# Substitutions in a nanobody against Legionella excisionase

The target is excisionase from Legionella.

Target sequence: MTKEQYFSREHPRYIPVPNWDIHYEWPSKSALRNLIFHKKTNGFDKVVVKVGKRVLINEAAFFEWVANQGKGV

Starting nanobody, numbered sequentially rather than by an antibody scheme: QVQLQESGGGLVQPGGSLRLSCAASGFTSSISFIYWVRQAPEKGLEWVSTIPLKSGRTYYKESVKGRFTVSRDNAKNTLYLQMNSLKPEDAAQYYCATVRKTKGHNLEFYRGQGTQVTVSS

Here is the predicted structure of the unmutated complex.
């Protein structure tokens, strides 16, 4: 059994941008669209996933991105 | 204002375990998630784990999955990071942190002073 098989019993949740506010108070939908618009410069390109015409947020990558934004406390 | 206080660090042998605590106080009702980060000497800050406070889901850096578990005790306003099967590369200053939204889409980040985890053979 590979390490990946042992630890991969959960799939990452991907949340469509219009549905984000069902799960979290922040960012707002408009703030998310702004983050996505600037993704080449703010690191959000690692967070966004496209499936066809749908733009999704990789929830785990989002939390890692947030932590990276706070490292200059 | 949000105040965070980490504790539970110490010295362990490889393969050992530690449980870190993160006590939150102040204006905590505006927090949606809390996360753990760590910093080893001469390295940048590294994300470890996140727990959203209104969800049963938890998230981990790939290298700690299966070894670390984040949990919380709502009655005590405290989060825990259970660290098992510790490796020398896990040695670091560990911080719990959170973020609040502000007016104008800016973020305010909060973290404690940290707690040291040392892993030596």
């Amino acid at each position: 059994m590979t390490k990946e098989q042992y630890f991969s019993r959960e799939h990452p949740r991907y949340i469509p941008v219009p549905n984000w506010d069902i799960h979290y108070e922040w960012p707002s939908k408009s703030a998310l669209r702004n983050l996505i618009f600037h993704k080449k410069t703010n690191g959000f390109d690692k967070v966004v996933v496209k499936v066809g015409k749908r733009v999704l947020i990789n929830e785990a990558a989002f939390f890692e991105w947030v932590a990276n934004q706070g490292k200059g406390v | 204002q949000v105040q965070l206080q980490e504790s539970g660090g110490g010295l362990v042998q490889p393969g050992g375990s530690l449980r870190l605590s993160c006590a939150a106080s102040g204006f905590t009702s505006s927090i949606s998630f809390i996360y753990w980060v760590r910093q080893a000497p001469e390295k940048g800050l590294e994300w470890v784990s996140t727990i959203p406070l209104k969800s049963g889901r938890t998230y981990y850096k790939e290298s700690v999955k299966g070894r670390f578990t984040v949990s919380r005790d709502n009655a005590k306003n405290t989060l825990y990071l259970q660290m098992n099967s510790l490796k020398p590369e896990d040695a670091a200053q560990y911080y719990c942190a959170t973020v609040r939204k502000t007016k104008g889409h800016n973020l305010e980040f909060y973290r404690g002073q940290g707690t040291q985890v040392t892993v030596s053979s």

Nobody has measured binding here; every structure and outcome below is a computed prediction.

## I31→K/L107→F

In the starting binder, I31 in CDR1 has no stable contact, while L107 in CDR3 rests on target W26. Should this pair be adopted, the target is predicted to be held more tightly.

The pose shifts, and K31 lies along target H23, Y24 and E25, hydrogen bonding to the backbones of D21 and E25. F107 still meets target W26, and binder K54 loses its salt bridge to target E25. The new attachment at 31 is the likelier cause, though neither substitution is tested alone. This mutant becomes the incumbent, the design that subsequent substitutions build on.

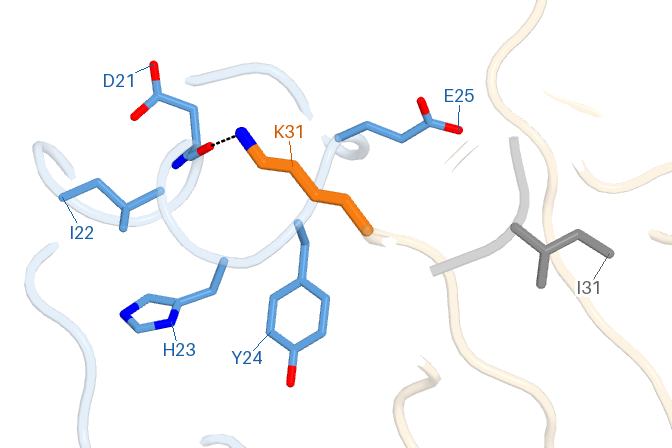
I31→K beside target D21 through E25, with the old binder overlaid on the new pose, the old side chain gray, the new one orange and target residues blue. Throughout, dashed lines are the polar contacts of just the one model drawn; the discussion ignores those that don't recur across predictions.

## Y35→L/F107→M

Binder Y35 in CDR1 touches the target's helical V66 and A67, and F107 touches target W26. In silico, these substitutions should raise affinity.

L35 settles against target F63 and V66, and M107 reaches target Q69 as well as W26. In the shifted pose, framework K61 forms a salt bridge with target E64. The smaller leucine may let the binder sit better against the helix. Both substitutions carry forward into the new incumbent.

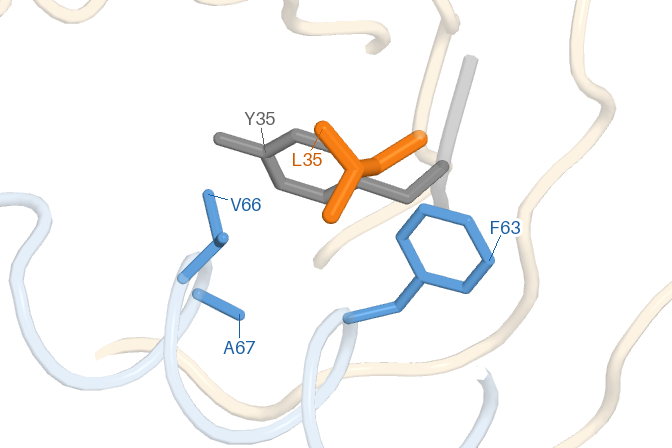
Y35→L with target F63, V66 and A67.

## S29→I/F33→T

Two CDR1 residues change: S29, which grazes target E25, and F33, which contacts target Y24, F62, F63 and V66. The predicted outcome for binding is a steep decline.

Neither I29 nor T33 keeps a stable contact, and the binder moves, taking K31 off target D21, H23 and Y24. Threonine is probably too small and polar to replace a phenyl ring in this hydrophobic cluster.

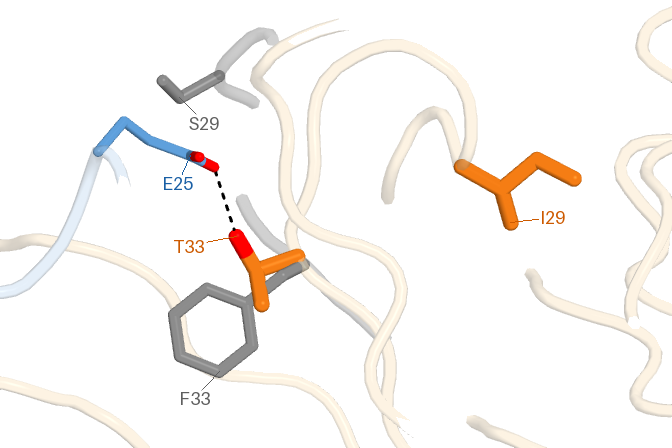
S29→I and F33→T near target E25, with the old binder overlaid on the new pose.

## K31→T/N106→G

Binder K31 holds the target stretch from D21 to E25, whereas N106 in CDR3 only brushes target W26. For binding, this pair is predicted to be detrimental.

G106 remains marginal, and T31 makes no lasting contact. Binder S32 picks up a hydrogen bond to the target E25 backbone, but that apparently cannot replace what the long lysine provides.

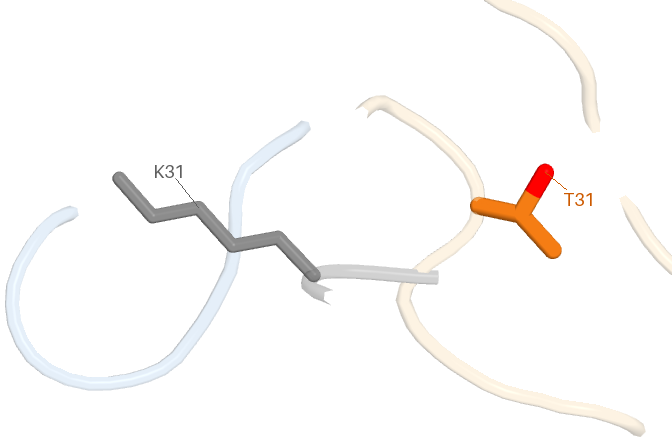
K31→T, with the old binder overlaid on the new pose and no target residue near enough to draw.

## L35→I/P52→N

Binder L35 sits against target F63 and V66, and P52 in CDR2 against target Y24. In this mutant, the modelled bond with the target is much weaker than in the incumbent.

I35 touches target A67 instead, which framework W47 no longer contacts. N52 stays on target Y24 and adds a hydrogen bond. Isoleucine branches close to the backbone and may fit the helix poorly, although burying a polar asparagine could also be costly.

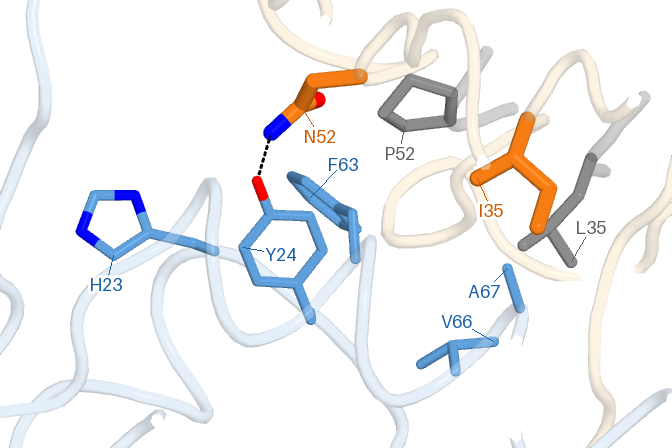
L35→I and P52→N with target Y24, F63, V66 and A67.

## K101→F/M107→L

In CDR3, K101 and M107 both lean on target W26, with M107 also meeting target Q69. The computed affinity conferred by this pair trails that of the incumbent.

Those contacts all survive, and F101 adds target P27. The contacts therefore do not explain the decline: touching more of the target does not guarantee a better prediction.

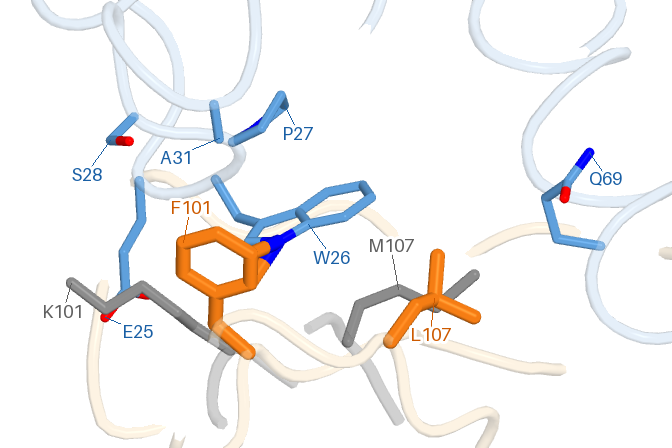
K101→F and M107→L around target W26, P27 and Q69.

## K31→N/L35→Y

Binder K31 bonds to the backbone of target D21 and E25, and L35 contacts target F63 and V66. Should both be replaced in this way, the target is expected to be held more weakly.

Y35 keeps those helix contacts and hydrogen bonds to the target A67 backbone, but N31 has no steady partner. The pose shifts, and binder F33 leaves target Y24 and V66. Losing the lysine and reseating around a bulkier tyrosine could both contribute.

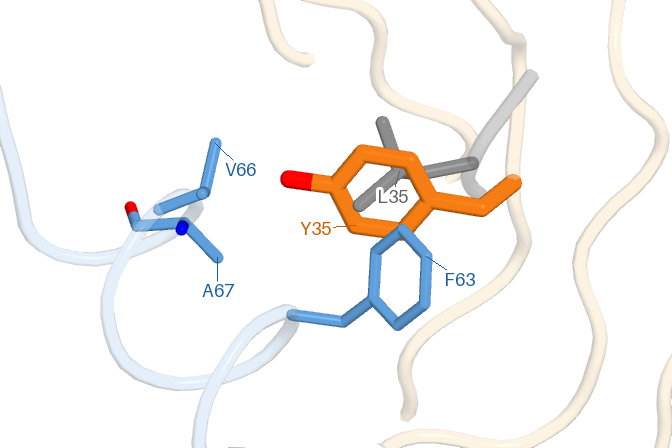
L35→Y against target F63, V66 and A67.

## F33→W/H105→Q

Binder F33 nestles among target Y24, F62, F63 and V66, while H105 in CDR3 touches target S30 and A31. In silico, this pair should lower affinity sharply.

W33 stays in the cluster but trades target Y24 for W26, and Q105 disengages. As the binder moves, K31 loses target D21, H23 and Y24. The larger ring plausibly displaces CDR1, though the loss at 105 may matter too.

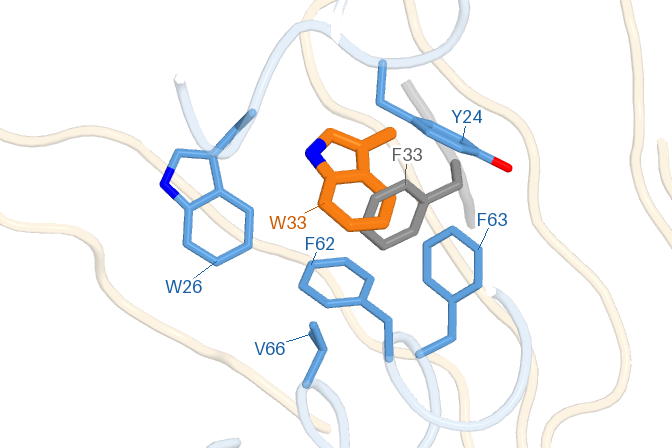
F33→W among target Y24, W26, F62, F63 and V66.

## S29→A/L35→V

Two binder side chains are trimmed: S29, at the edge of target E25, and L35, on target F63 and V66. The computed result is a large drop in binding.

Neither replacement holds a contact, and the salt bridge from binder K61 to target E64 disappears. Valine seems too short to reach the helix as leucine does.

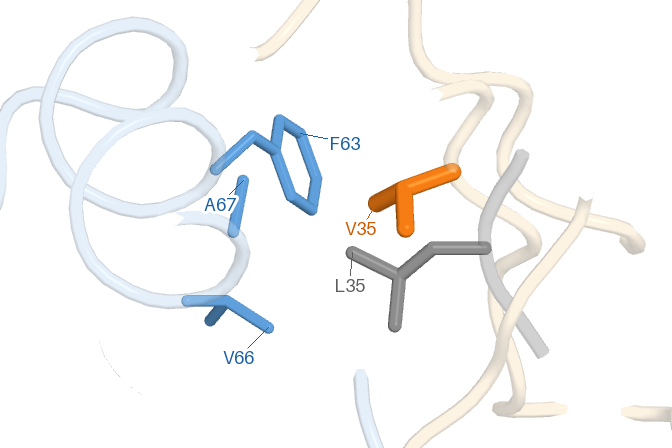
L35→V with target F63, V66 and A67.

## F33→S/R57→W

Binder F33 occupies the target's aromatic cluster. R57 in CDR2 hydrogen bonds to the target H11 backbone and lies against the like-charged target R13. For binding, these substitutions are predicted to be strongly detrimental.

S33 hydrogen bonds to target E25, W57 lies on target F7 and R9, and the altered pose strips contacts from binder K31. The new polar bonds probably cannot repay the lost hydrophobic packing.

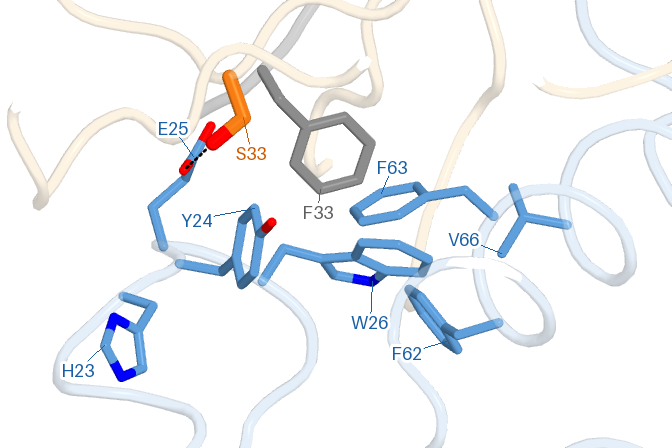
F33→S with target H23 through W26, F62, F63 and V66.

## L35→Y/K101→F

Binder L35 meets target F63 and V66, and K101 meets target W26. In this mutant, the predicted association is far weaker than in the incumbent.

Y35 touches only target A67, while F101 covers target W26 and P27. The pose changes and binder K31, although retained, loses target D21, H23 and Y24. Bulk at 35 may disturb the seating of CDR1, but its effect is not separated from that of F101.

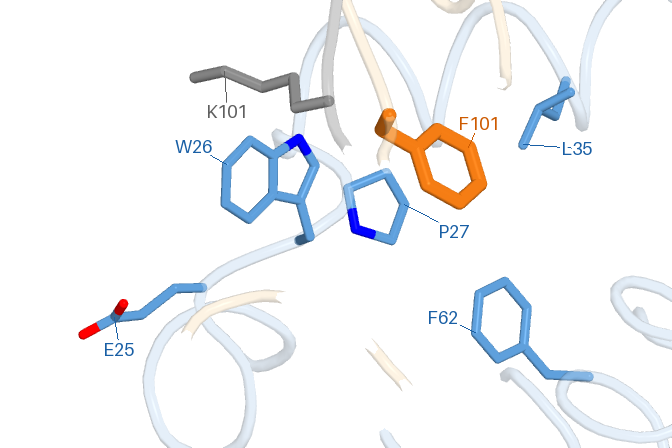
K101→F beside target E25, W26, P27 and F62.

## S32→I/K101→R

S32 in CDR1 skims target E25, and binder K101 rests on target W26. The predicted affinity conferred by this pair roughly equals that of the incumbent, which stays in place.

I32 finds no stable partner, and R101 preserves the contact with target W26. A peripheral change combined with a swap between long, positive side chains presumably leaves the important interactions intact.

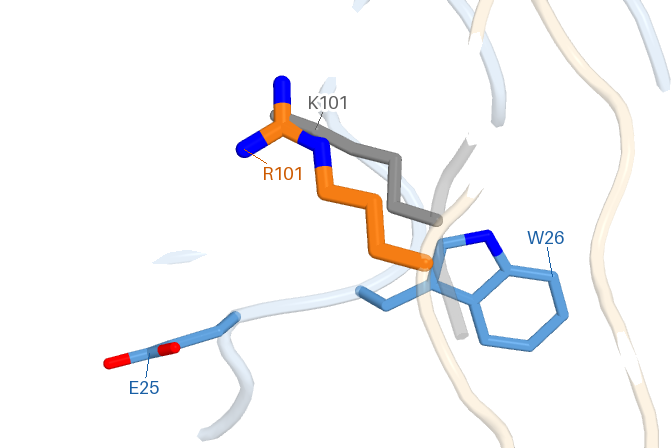
K101→R next to target E25 and W26.

## K31→T/T58→L

Binder K31 engages target D21 and H23 through E25, while T58 in CDR2 has no regular contact. Should this pair be adopted, the modelled hold on the target becomes much weaker.

T31 lets go, and in a shifted pose L58 meets target Y6 and F7, forming a backbone hydrogen bond with the latter. This new foothold appears to be a poor exchange for the lysine's contacts.

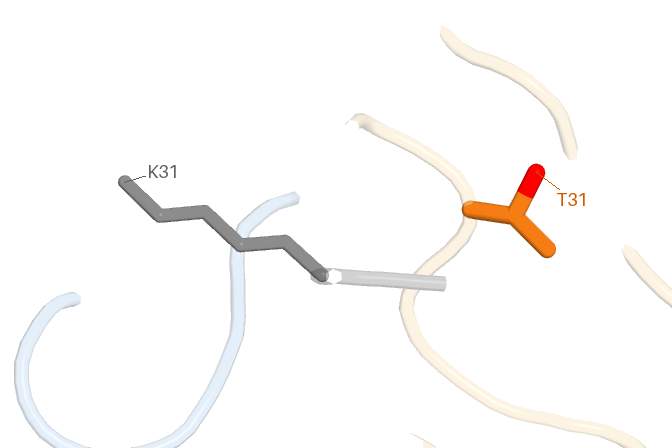
K31→T, with the old binder superposed on the new pose and no target residue within drawing range.

## R57→L/K101→R

Binder R57 contacts target H11 and R13, and K101 contacts target W26. In silico, these substitutions should leave affinity about the same, so the incumbent is kept.

L57 lies against target Q5 and R13, and R101 stays on target W26. Giving up the arginine's hydrogen bond at 57 may be offset by removing its charge repulsion with target R13.

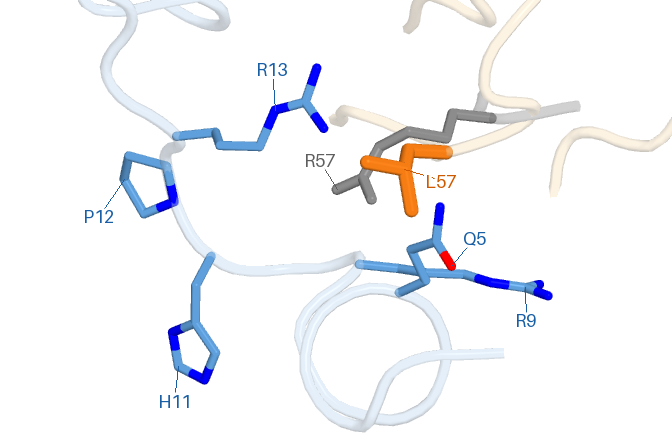
R57→L near target Q5, H11 and R13.

## S29→F/F109→L

The binder changes at S29, which just reaches target E25, and at F109 in CDR3, which lies on target G70. The expected outcome for binding is a severe decline.

F29 gains no stable contact, while L109 moves onto target V66 and A67. The binder repositions, and K31 comes away from target D21, H23 and Y24. The ring at 109 may help set the pose, though an exposed F29 could share the blame.

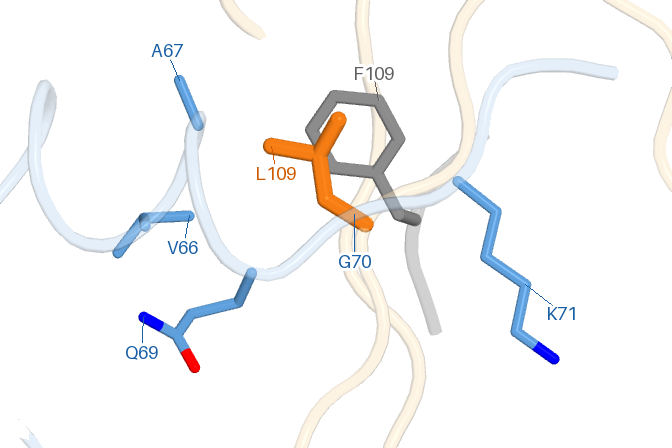
F109→L along target V66, A67, Q69, G70 and K71.

## L35→V/P52→L

Binder L35 presses on target F63 and V66, and P52 on target Y24. For binding, this combination is computed to be detrimental.

L52 keeps target Y24, but V35 again falls short of the helix. Binder F33 also loses target V66, and K31 loses its backbone bond to target E25. Underfilling position 35 is a likely cause, perhaps along with losing proline's rigidity.

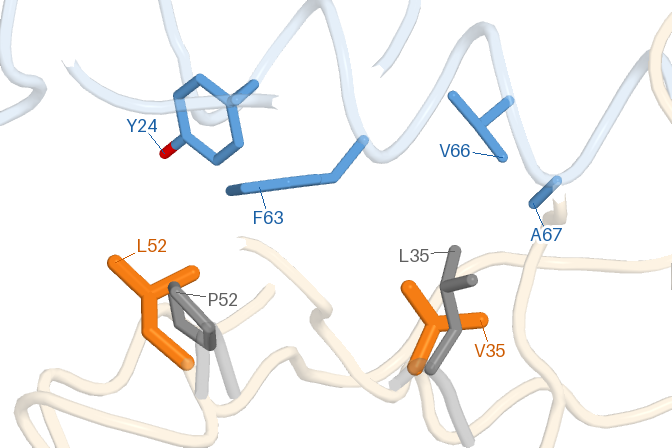
L35→V and P52→L with target Y24, F63, V66 and A67.

## R57→E/H105→L

Binder R57 sits by target H11 and R13, and H105 by target S30 and A31. In this mutant, predicted binding is weaker than in the incumbent.

E57 touches target F7 and forms no salt bridge with target R13, while L105 meets target A31 and N34. The charge reversal seems to sacrifice a hydrogen bond without earning an ion pair, although the substitution at 105 may also contribute.

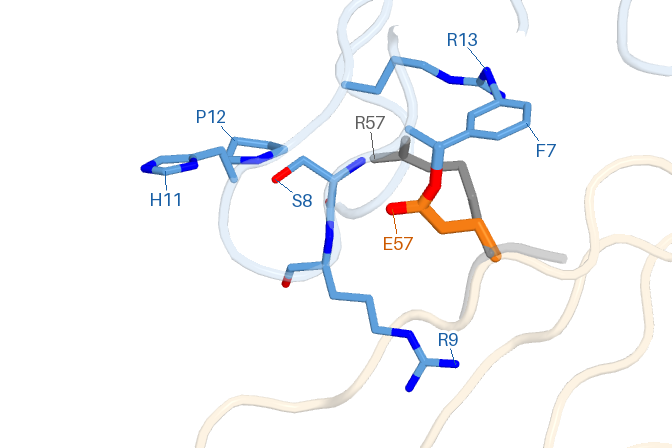
R57→E near target F7, H11 and R13.

## T50→Y/Y59→F

In CDR2, T50 touches target F63, and Y59 lies across target E59, A60 and F63, hydrogen bonding to that glutamate. The expected affinity conferred by this pair trails the incumbent's by a wide margin.

The binder cannot be placed reliably, so its new contacts are unknown. On chemistry alone, tyrosine at 50 could crowd target F63, and phenylalanine at 59 lacks the hydrogen-bonding hydroxyl.

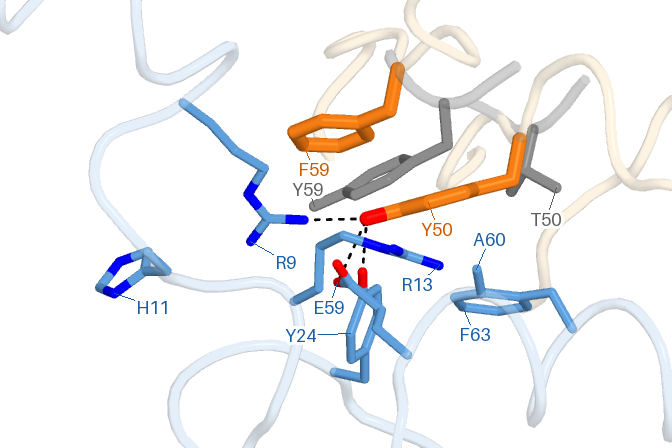
T50→Y and Y59→F with target Y24, E59, A60 and F63.

## S55→H/M107→S

S55 in CDR2 has no lasting contact, and binder M107 touches target W26 and Q69. Should these substitutions be adopted, the target is predicted to be held more tightly.

H55 still has no steady partner, and S107 only grazes target W26, so their own contacts do not explain the gain. Elsewhere, binder K101 leaves target W26 for a salt bridge with target E25, which binder S29 also hydrogen bonds, and F109 adds target V66. A smaller residue at 107 may let CDR3 rearrange. Both substitutions are kept.

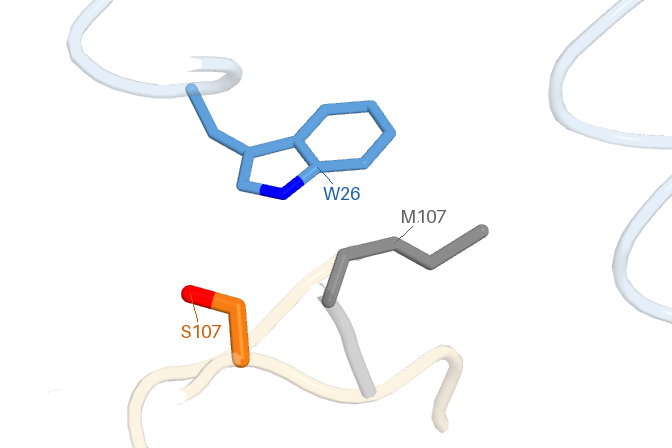
M107→S beside target W26, with the old binder overlaid on the new pose.

## What this target wants from a binder

The best design of the series carries I31→K/Y35→L/S55→H/L107→S. It is predicted to bind far better than the start, with a confidently modelled interface.

Final sequence: QVQLQESGGGLVQPGGSLRLSCAASGFTSSKSFILWVRQAPEKGLEWVSTIPLKHGRTYYKESVKGRFTVSRDNAKNTLYLQMNSLKPEDAAQYYCATVRKTKGHNSEFYRGQGTQVTVSS

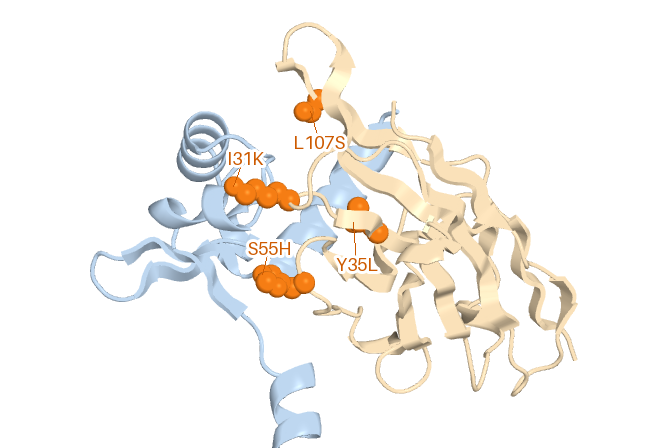
The whole final complex, with the target pale blue, the binder pale orange and side chains that differ from the start as orange spheres.

The predictions favor a closely fitted hydrophobic center on target Y24, W26, F62, F63 and V66, supplied by phenylalanine at binder position 33 and leucine at 35. Beside it, they favor lysine at 31, running along target D21 to E25 and bonding to the backbone. Binder W47, T50, Y59 and F109 cover the target helix, P52 meets target Y24, and K61 and K101 pair with target E64 and E25.

There is more latitude at the edges. Leucine at binder position 57 and arginine at 101 appear tolerable, and 107 does not need a large hydrophobic side chain.

The predictions disfavor shorter polar residues at binder position 31, either small residues or tryptophan at 33, and valine, isoleucine or tyrosine at 35. Mutants with phenylalanine at 101, or with replacements at 29, 52 or 105, also fare worse. Since all substitutions come in pairs, these preferences are inferences, firmest at 31, 33 and 35. Above all, the predictions favor keeping those CDR1 residues engaged together over gaining new contacts that pull them out of place.